# Stepwise changes to a minibinder against tRNA(adenine(34)) deaminase

The target was tRNA(adenine(34)) deaminase from the Bacteroidota/Chlorobiota group.

Target sequence: MTDDDVMMHRCEALGREAAAKGEAPVGAVIVQNGIIISEAQEASKSKQDITCHAEIEAIRLATQKLHNRILSDCELYTTHEPCVMCSYVIRFHRIRRVVYKNASEYLGGDTSSMPVLTTGEVPAHWSKPPVVERWDDAGG

Starting binder sequence: MSKKEKLIKKLEKLLKKFEKLIKKSKSKDSESFKAFYQAVLVIKNKVKKNDSEDDDEILEDMIKLVKKAIKKIEKQQ

Structure prediction before any mutation:
Amino acid sequence: MTDDDVMMHRCEALGREAAAKGEAPVGAVIVQNGIIISEAQEASKSKQDITCHAEIEAIRLATQKLHNRILSDCELYTTHEPCVMCSYVIRFHRIRRVVYKNASEYLGGDTSSMPVLTTGEVPAHWSKPPVVERWDDAGG
Amino acid sequence: MSKKEKLIKKLEKLLKKFEKLIKKSKSKDSESFKAFYQAVLVIKNKVKKNDSEDDDEILEDMIKLVKKAIKKIEKQQ
Repeated sequence: MTDDDVMMHRCEALGREAAAKGEAPVGAVIVQNGIIISEAQEASKSKQDITCHAEIEAIRLATQKLHNRILSDCELYTTHEPCVMCSYVIRFHRIRRVVYKNASEYLGGDTSSMPVLTTGEVPAHWSKPPVVERWDDAGG
Repeated sequence: MSKKEKLIKKLEKLLKKFEKLIKKSKSKDSESFKAFYQAVLVIKNKVKKNDSEDDDEILEDMIKLVKKAIKKIEKQQ
């Protein structure tokens, strides 16, 4: 079981917890140097705030814990492809790597026709895009 | 008018143009354009309600991305 497998299984457990509460089944973790520094679940319905996606919640917690809005030594794991909004936030905080399991048909920042997560067509002051990997559950 | 207010006005004008193009579009990409449009609206409204040292940068980024989206949808029509 790889480190990516461990982190993604944790995201999936968080997603199941969110689903049990009536939220979309999305979980996310932020990892720094192999250590989970924040975990979050989808909360947009319970908080009545469309910006309370699991990815954004995990980033908020990570910036608070590290006292730093720049997360360039961090990796984001999430159960679902980040949407356009989350993709911008990921880029803004300069996360170096994103791993996700499930693609989004039309909302995704990697696979859609508006690939905000990976595009090089950005203002010059943006950092280069994160490394983006799709997690493949080869073991089951 | 502050720089932030000028940027919001510029972004709103671009969003109106983009929305019209989306409504005319029969492209398979129209759902992605709609999702992108909604995401920019959410970000603009958050910036409008909050004062942050990052507001101008965020608004400039949104303007650039919407201009790119407009060019892309225009090429498909």

All structures and binding effects were computed rather than measured, and may be mistaken.

## Step 1. K46L+D54R+M62W

Binder Lys46 had formed a salt bridge with target Asp49, and binder Asp54 another with target Arg69, while binder Met62 lay against target Tyr88. With all three altered, the predicted grip was greatly loosened. No reliable binding mode emerged. Losing both salt bridges and placing arginine opposite arginine were plausible causes, though the changes could not be separated. The starting binder remained the parent sequence.

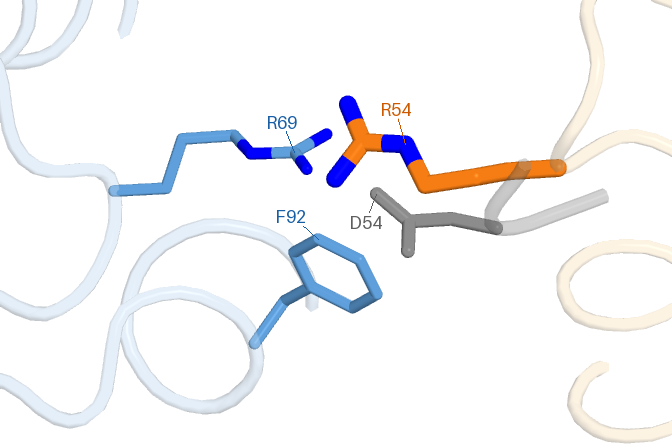
D54R beside target Arg69 and Phe92, with the old side chain in gray, the new in orange and target residues in blue. Throughout, dashed lines are the polar contacts of just the one model drawn; the text counts only contacts that most of the models share.

## Step 2. E53A+I58V+K68E

Binder loop residue Glu53 had grazed target Arg69. On binder helix 3, Ile58 had met target Tyr88 and Phe92, and Lys68 target Glu121. Predicted binding went down, and the set was dropped. Ala53 made no lasting contact, Val58 kept both aromatic partners, and binder Ile43 lost target Met85. Repulsion between the new Glu68 and target Glu121 may have contributed, as may the smaller valine.

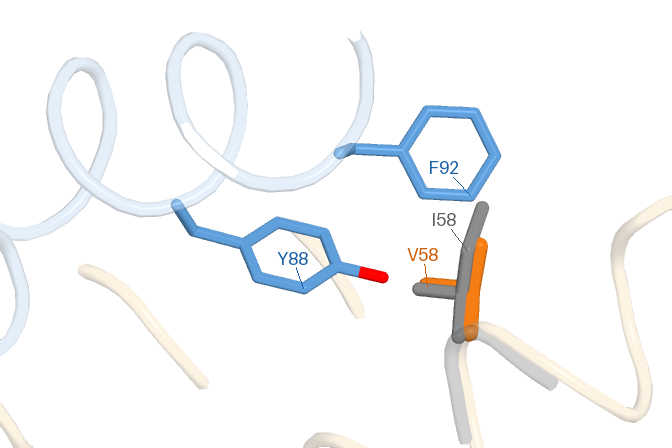
I58V with target Tyr88 and Phe92.

## Step 3. I43R

Ile43, on binder helix 2, had rested against target Met85. I43R made modelled binding much weaker and was discarded. The complex could not be placed with confidence, probably because a long, charged side chain was poorly accommodated on this nonpolar surface.

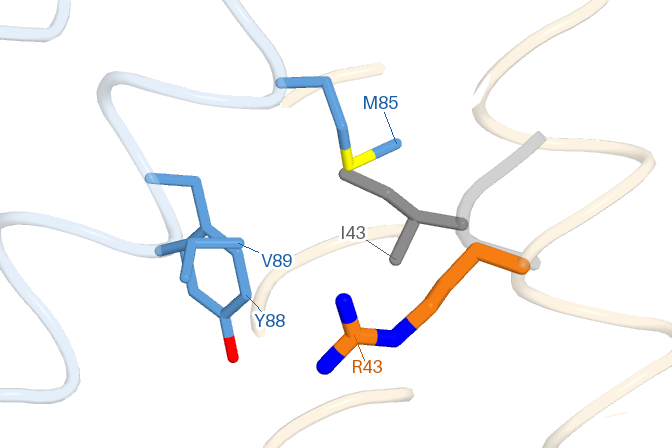
I43R with target Met85, Tyr88 and Val89.

## Step 4. K64D

Lys64, on binder helix 3, had touched Pro123 in a target loop. When the binder was altered by K64D, its predicted grip tightened greatly, and the change entered the parent sequence. Asp64 still touched that proline and gained no partner, so the contacts did not explain the improvement. A short acid may have suited this loop better than a long cation.

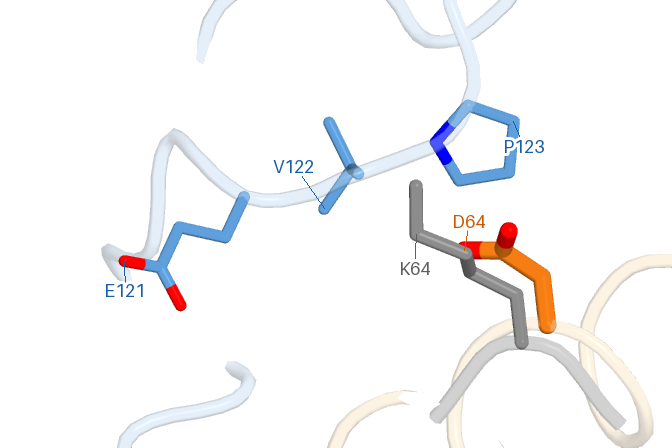
K64D with target Glu121, Val122 and Pro123.

## Step 5. S32Y

Ser32, on binder helix 2, had hydrogen-bonded to target Ser113 and the backbone of target Tyr106. With S32Y, computed binding went down sharply, and serine was retained. No dependable arrangement of the chains was found. The bulky ring probably could not fit where a small hydroxyl had reached the target backbone.

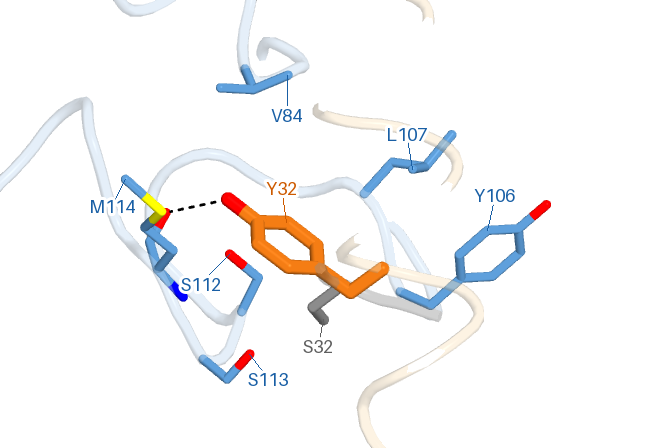
S32Y with target residues including Tyr106, Leu107 and Ser113.

## Step 6. L65V

Leu65, on binder helix 3, had leaned on target Trp126. L65V made predicted binding far weaker and was rejected. Val65 still met the tryptophan, leaving the loss unexplained by contacts alone. Valine's shorter reach and lower helix propensity were possible causes.

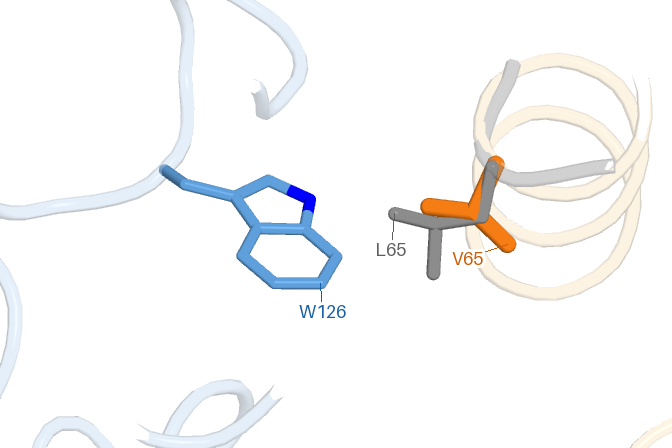
L65V with target Trp126.

## Step 7. K68F

Binder Lys68 had lain alongside target Glu121 without forming a salt bridge. K68F tightened the modelled grip and joined K64D in the parent sequence. Phe68 met the same glutamate, while the hydrogen bond from binder Ser32 to target Ser113 moved to that residue's backbone. The lysine's charge had apparently offered little, and a neutral side chain may have been easier to bury.

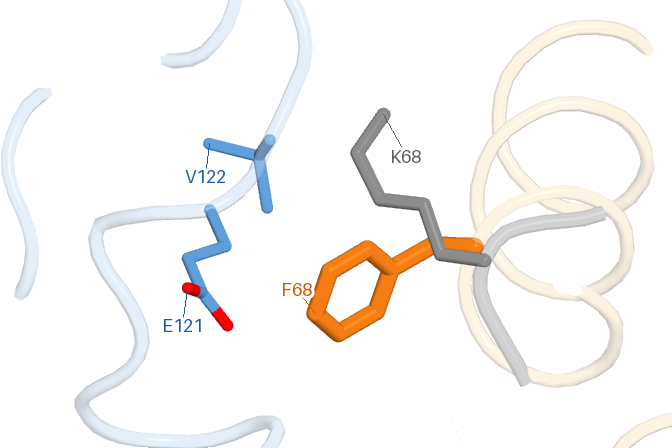
K68F with target Glu121 and Val122.

## Step 8. D29H+E31L+V42I

On binder helix 2, Asp29 had hydrogen-bonded to target Ser113, Glu31 had touched target Tyr106, and Val42 had met target Ile50 and Met85. Together the changes made predicted binding little different and were not adopted. His29 preserved the hydrogen bond, Leu31 stayed on the tyrosine, and Ile42 kept only target Ile50. The largely conserved partners may explain the result, although opposing effects could have cancelled.

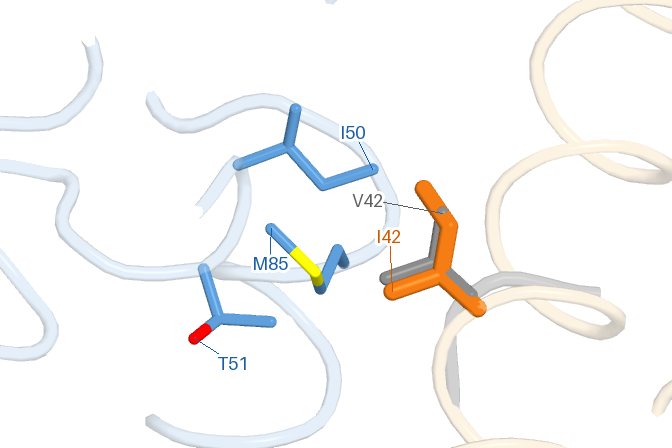
V42I with target Ile50, Thr51 and Met85.

## Step 9. D61G

Asp61, on binder helix 3, had hydrogen-bonded to target Tyr88, His125 and Trp126. With D61G, the expected grip was greatly loosened, and the parent sequence stood. Gly61 only skimmed the tyrosine and tryptophan, and a new bond from binder Asp64 to target His125 did not compensate. Loss of the polar network was the likely cause, perhaps compounded by glycine's tendency to destabilize helices.

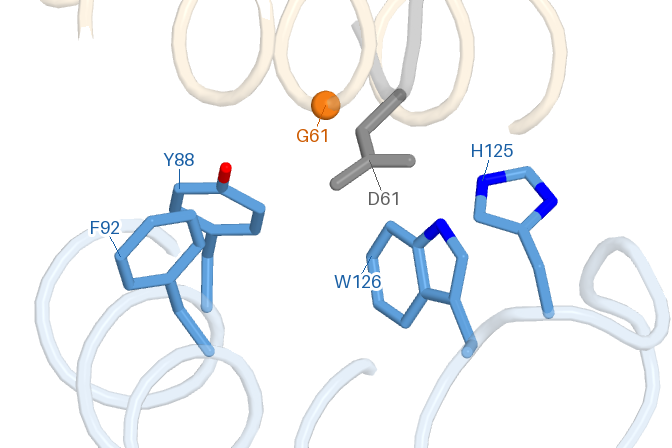
D61G with target Tyr88, Phe92, His125 and Trp126.

## Step 10. D61V

Binder Asp61, with its bonds to target Tyr88, His125 and Trp126, was next changed to valine. Predicted binding went down steeply, and aspartate was kept. No trustworthy complex was obtained. Valine supplied bulk that glycine lacked but no side-chain hydrogen bonds, suggesting that the carboxylate itself mattered.

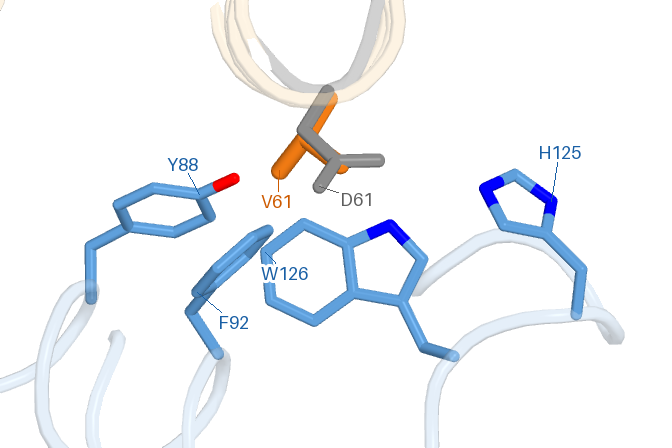
D61V overlaid on the earlier design's pose, with target Tyr88, Phe92, His125 and Trp126.

## Step 11. F68N

Binder Phe68 had rested on target Glu121. F68N made computed binding essentially no different, and phenylalanine stayed. Asn68 hydrogen-bonded to the glutamate's backbone, while binder Ala69 lost target Met114. That two unlike neutral residues performed similarly suggested that step 7 owed more to removing lysine than to adding a ring.

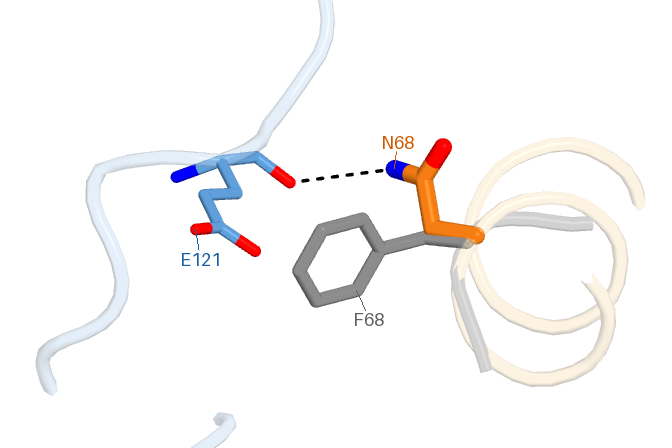
F68N with target Glu121.

## Step 12. D29S

Binder Asp29 had lain against target Ser113 and hydrogen-bonded to it. D29S loosened the predicted grip and was set aside. Ser29 scarcely reached its partner, and binder Ala35, Ala39 and Ile58 lost target Leu107, Val84 and Tyr88, respectively. Serine was probably too short for a bond that both aspartate and histidine could make.

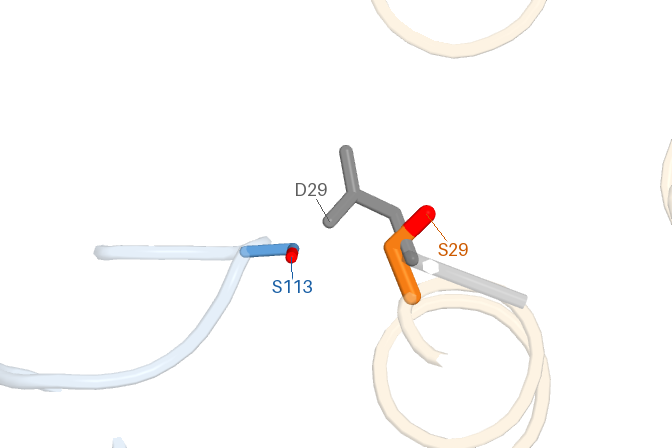
D29S with target Ser113.

## Step 13. E57S

Glu57, on binder helix 3, had lain against target Phe92. With E57S, modelled binding went down, and the change was not kept. Ser57 left that ring and only brushed target Tyr88. Glutamate's methylene groups had probably provided a nonpolar contact that serine could not, and its higher helix propensity may also have helped.

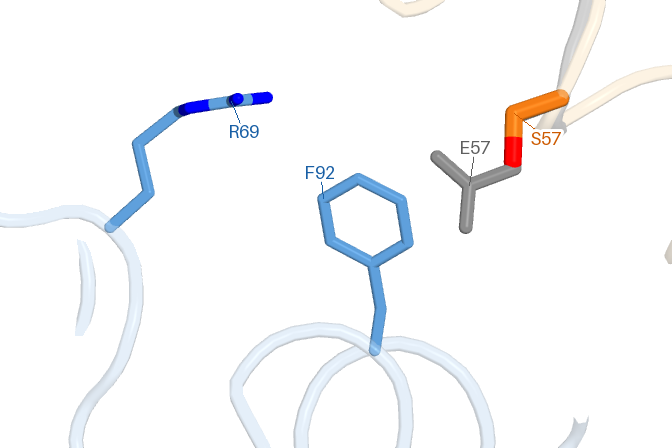
E57S with target Arg69 and Phe92.

## Step 14. E31L+M62L+K75R

Binder Glu31 had touched target Tyr106 and binder Met62 target Tyr88, whereas Lys75, late in binder helix 3, had no stable partner. The combination made predicted binding stronger, and all three changes entered the parent sequence.

Leu31 kept its tyrosine contact, Leu62 had no persistent partner, and Arg75 formed a salt bridge with target Glu121. Binder Asp64 gained a hydrogen bond to target Trp126 and binder Leu65 reached target Tyr88, although some helix 2 contacts lapsed. The salt bridge was a plausible contributor, but no change was tested alone.

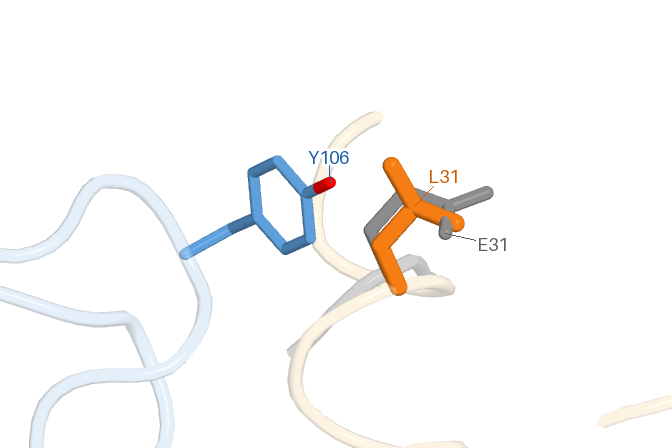
E31L with target Tyr106.

## Step 15. D64Q

Binder Asp64 had contacted target Pro123 and hydrogen-bonded to target Trp126. Once the binder was altered by D64Q, its computed grip loosened, so aspartate remained. Gln64 kept only the proline, and binder Phe68 lost contacts it had by then acquired with target Met114, Pro115 and Thr119. As in step 4, a short acid appeared to suit this loop better than a longer side chain.

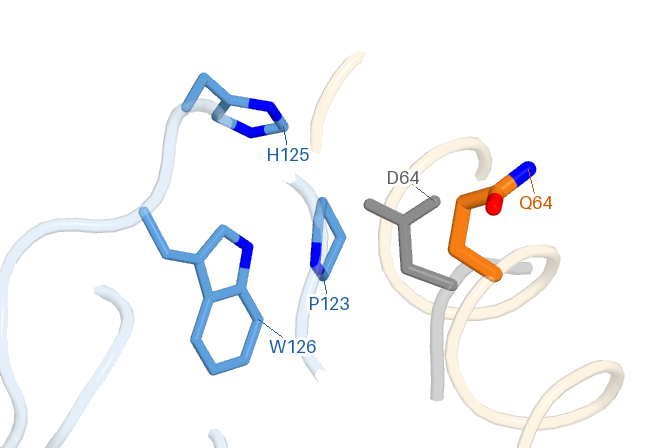
D64Q with target Pro123, His125 and Trp126.

## Step 16. V42I

Binder Val42, which now touched only target Ile50, was changed on its own. Predicted binding stayed about level, and the parent sequence was retained. Ile42 met the same partner, suggesting that the extra carbon was tolerated but found nothing further to cover, in keeping with step 8.

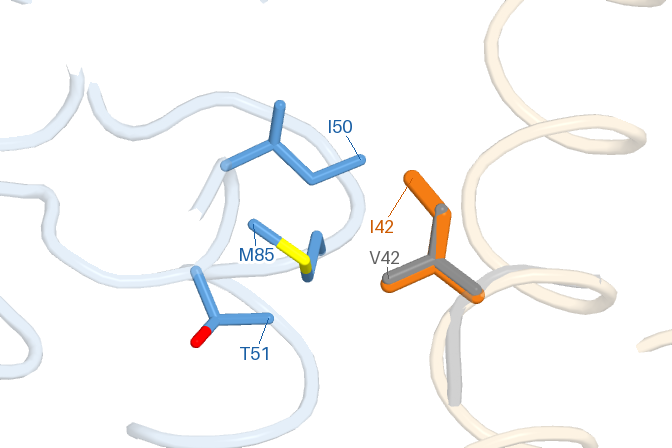
V42I beside target Ile50, Thr51 and Met85.

## Step 17. K49R

Lys49, at the end of binder helix 2, had made no sustained contact with the target. K49R made no appreciable difference to expected binding and was not carried forward. Arg49 likewise found no partner, so the exchange of like charges probably left the interface undisturbed.

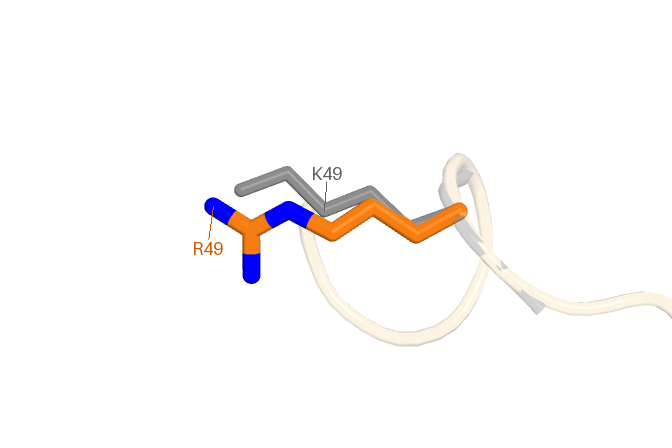
K49R, with no target residue near enough to be drawn.

## Step 18. F68R

Binder Phe68 had sat against target Met114, Pro115, Thr119 and Glu121. F68R loosened the predicted grip and was rejected. Arg68 touched target Glu121 without a salt bridge and hydrogen-bonded to the backbone of target Val122, but gave up the other partners. Binder Asp64 also lost target Trp126. Like lysine, arginine seemed less suitable here than a neutral residue, despite the nearby acid.

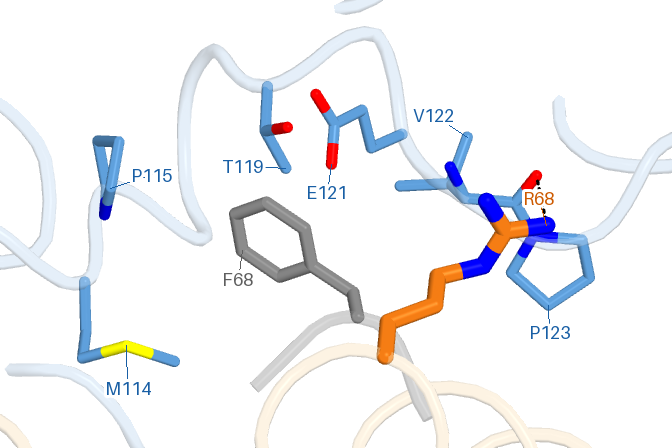
F68R with target residues including Met114, Pro115, Thr119, Glu121 and Val122.

## Step 19. V47A+N50T+D64V

Binder Val47 in helix 2 and Asn50 in the following loop had lacked steady target partners, while binder Asp64 had engaged target Pro123 and Trp126. Modelled binding went down greatly, and the set was discarded. The binder shifted on the target, Val64 kept only the proline, and helix 2 lost contacts with target Tyr106 and Ser113. A penalty for removing Asp64 would fit step 15, but the other changes might also have disturbed the binder's fold.

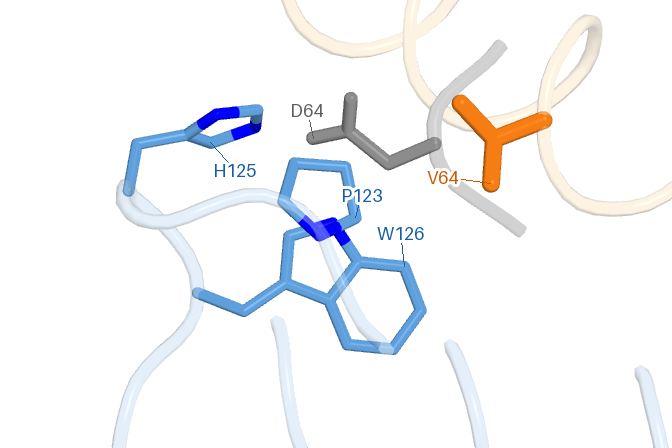
D64V with target Pro123, His125 and Trp126.

## Final design and target preferences

The best design arose in step 14 and carried E31L+M62L+K64D+K68F+K75R. It was predicted to bind far better than the starting binder, through a confidently modelled interface.

Final binder sequence: MSKKEKLIKKLEKLLKKFEKLIKKSKSKDSLSFKAFYQAVLVIKNKVKKNDSEDDDEILEDLIDLVKFAIKKIERQQ

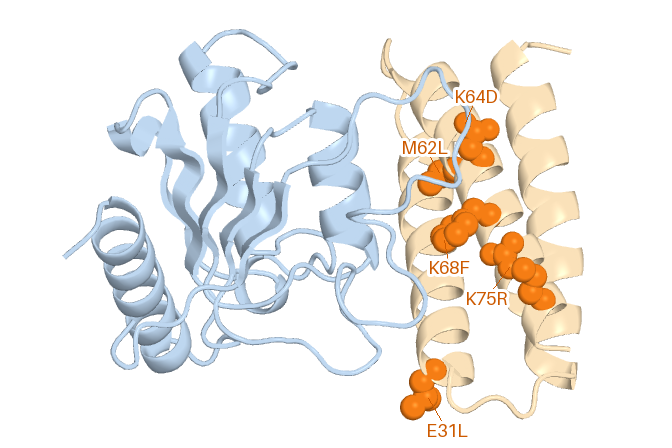
The final complex, with the target in pale blue, the binder in pale orange and side chains differing from the start as orange spheres.

On binder helix 3, the predictions favored aspartates at 61 and 64, hydrogen-bonding to target Tyr88 and Trp126, with leucine at 65 against the same rings. They preferred a side chain at binder position 57 long enough to reach target Phe92, and a neutral one, phenylalanine or asparagine, at 68. On helix 2, they favored a small serine at 32 against the backbone of target Tyr106, a hydrogen-bonding residue at 29 that reached target Ser113, and nonpolar isoleucine at 43 against target Met85. Binder position 42 accepted valine or isoleucine.

Binder Phe33 and Phe36 covered the nonpolar patch around target Met114 but were never varied. Binder Lys46, Asp54 and Arg75 paired with target Asp49, Arg69 and Glu121, respectively, although their individual worth was not established. The predictions disfavored bulk at binder position 32, arginine at 43, positive charge at 64 or 68, shorter side chains at 29, 57 or 65, and removal of the carboxylate at 61 or 64.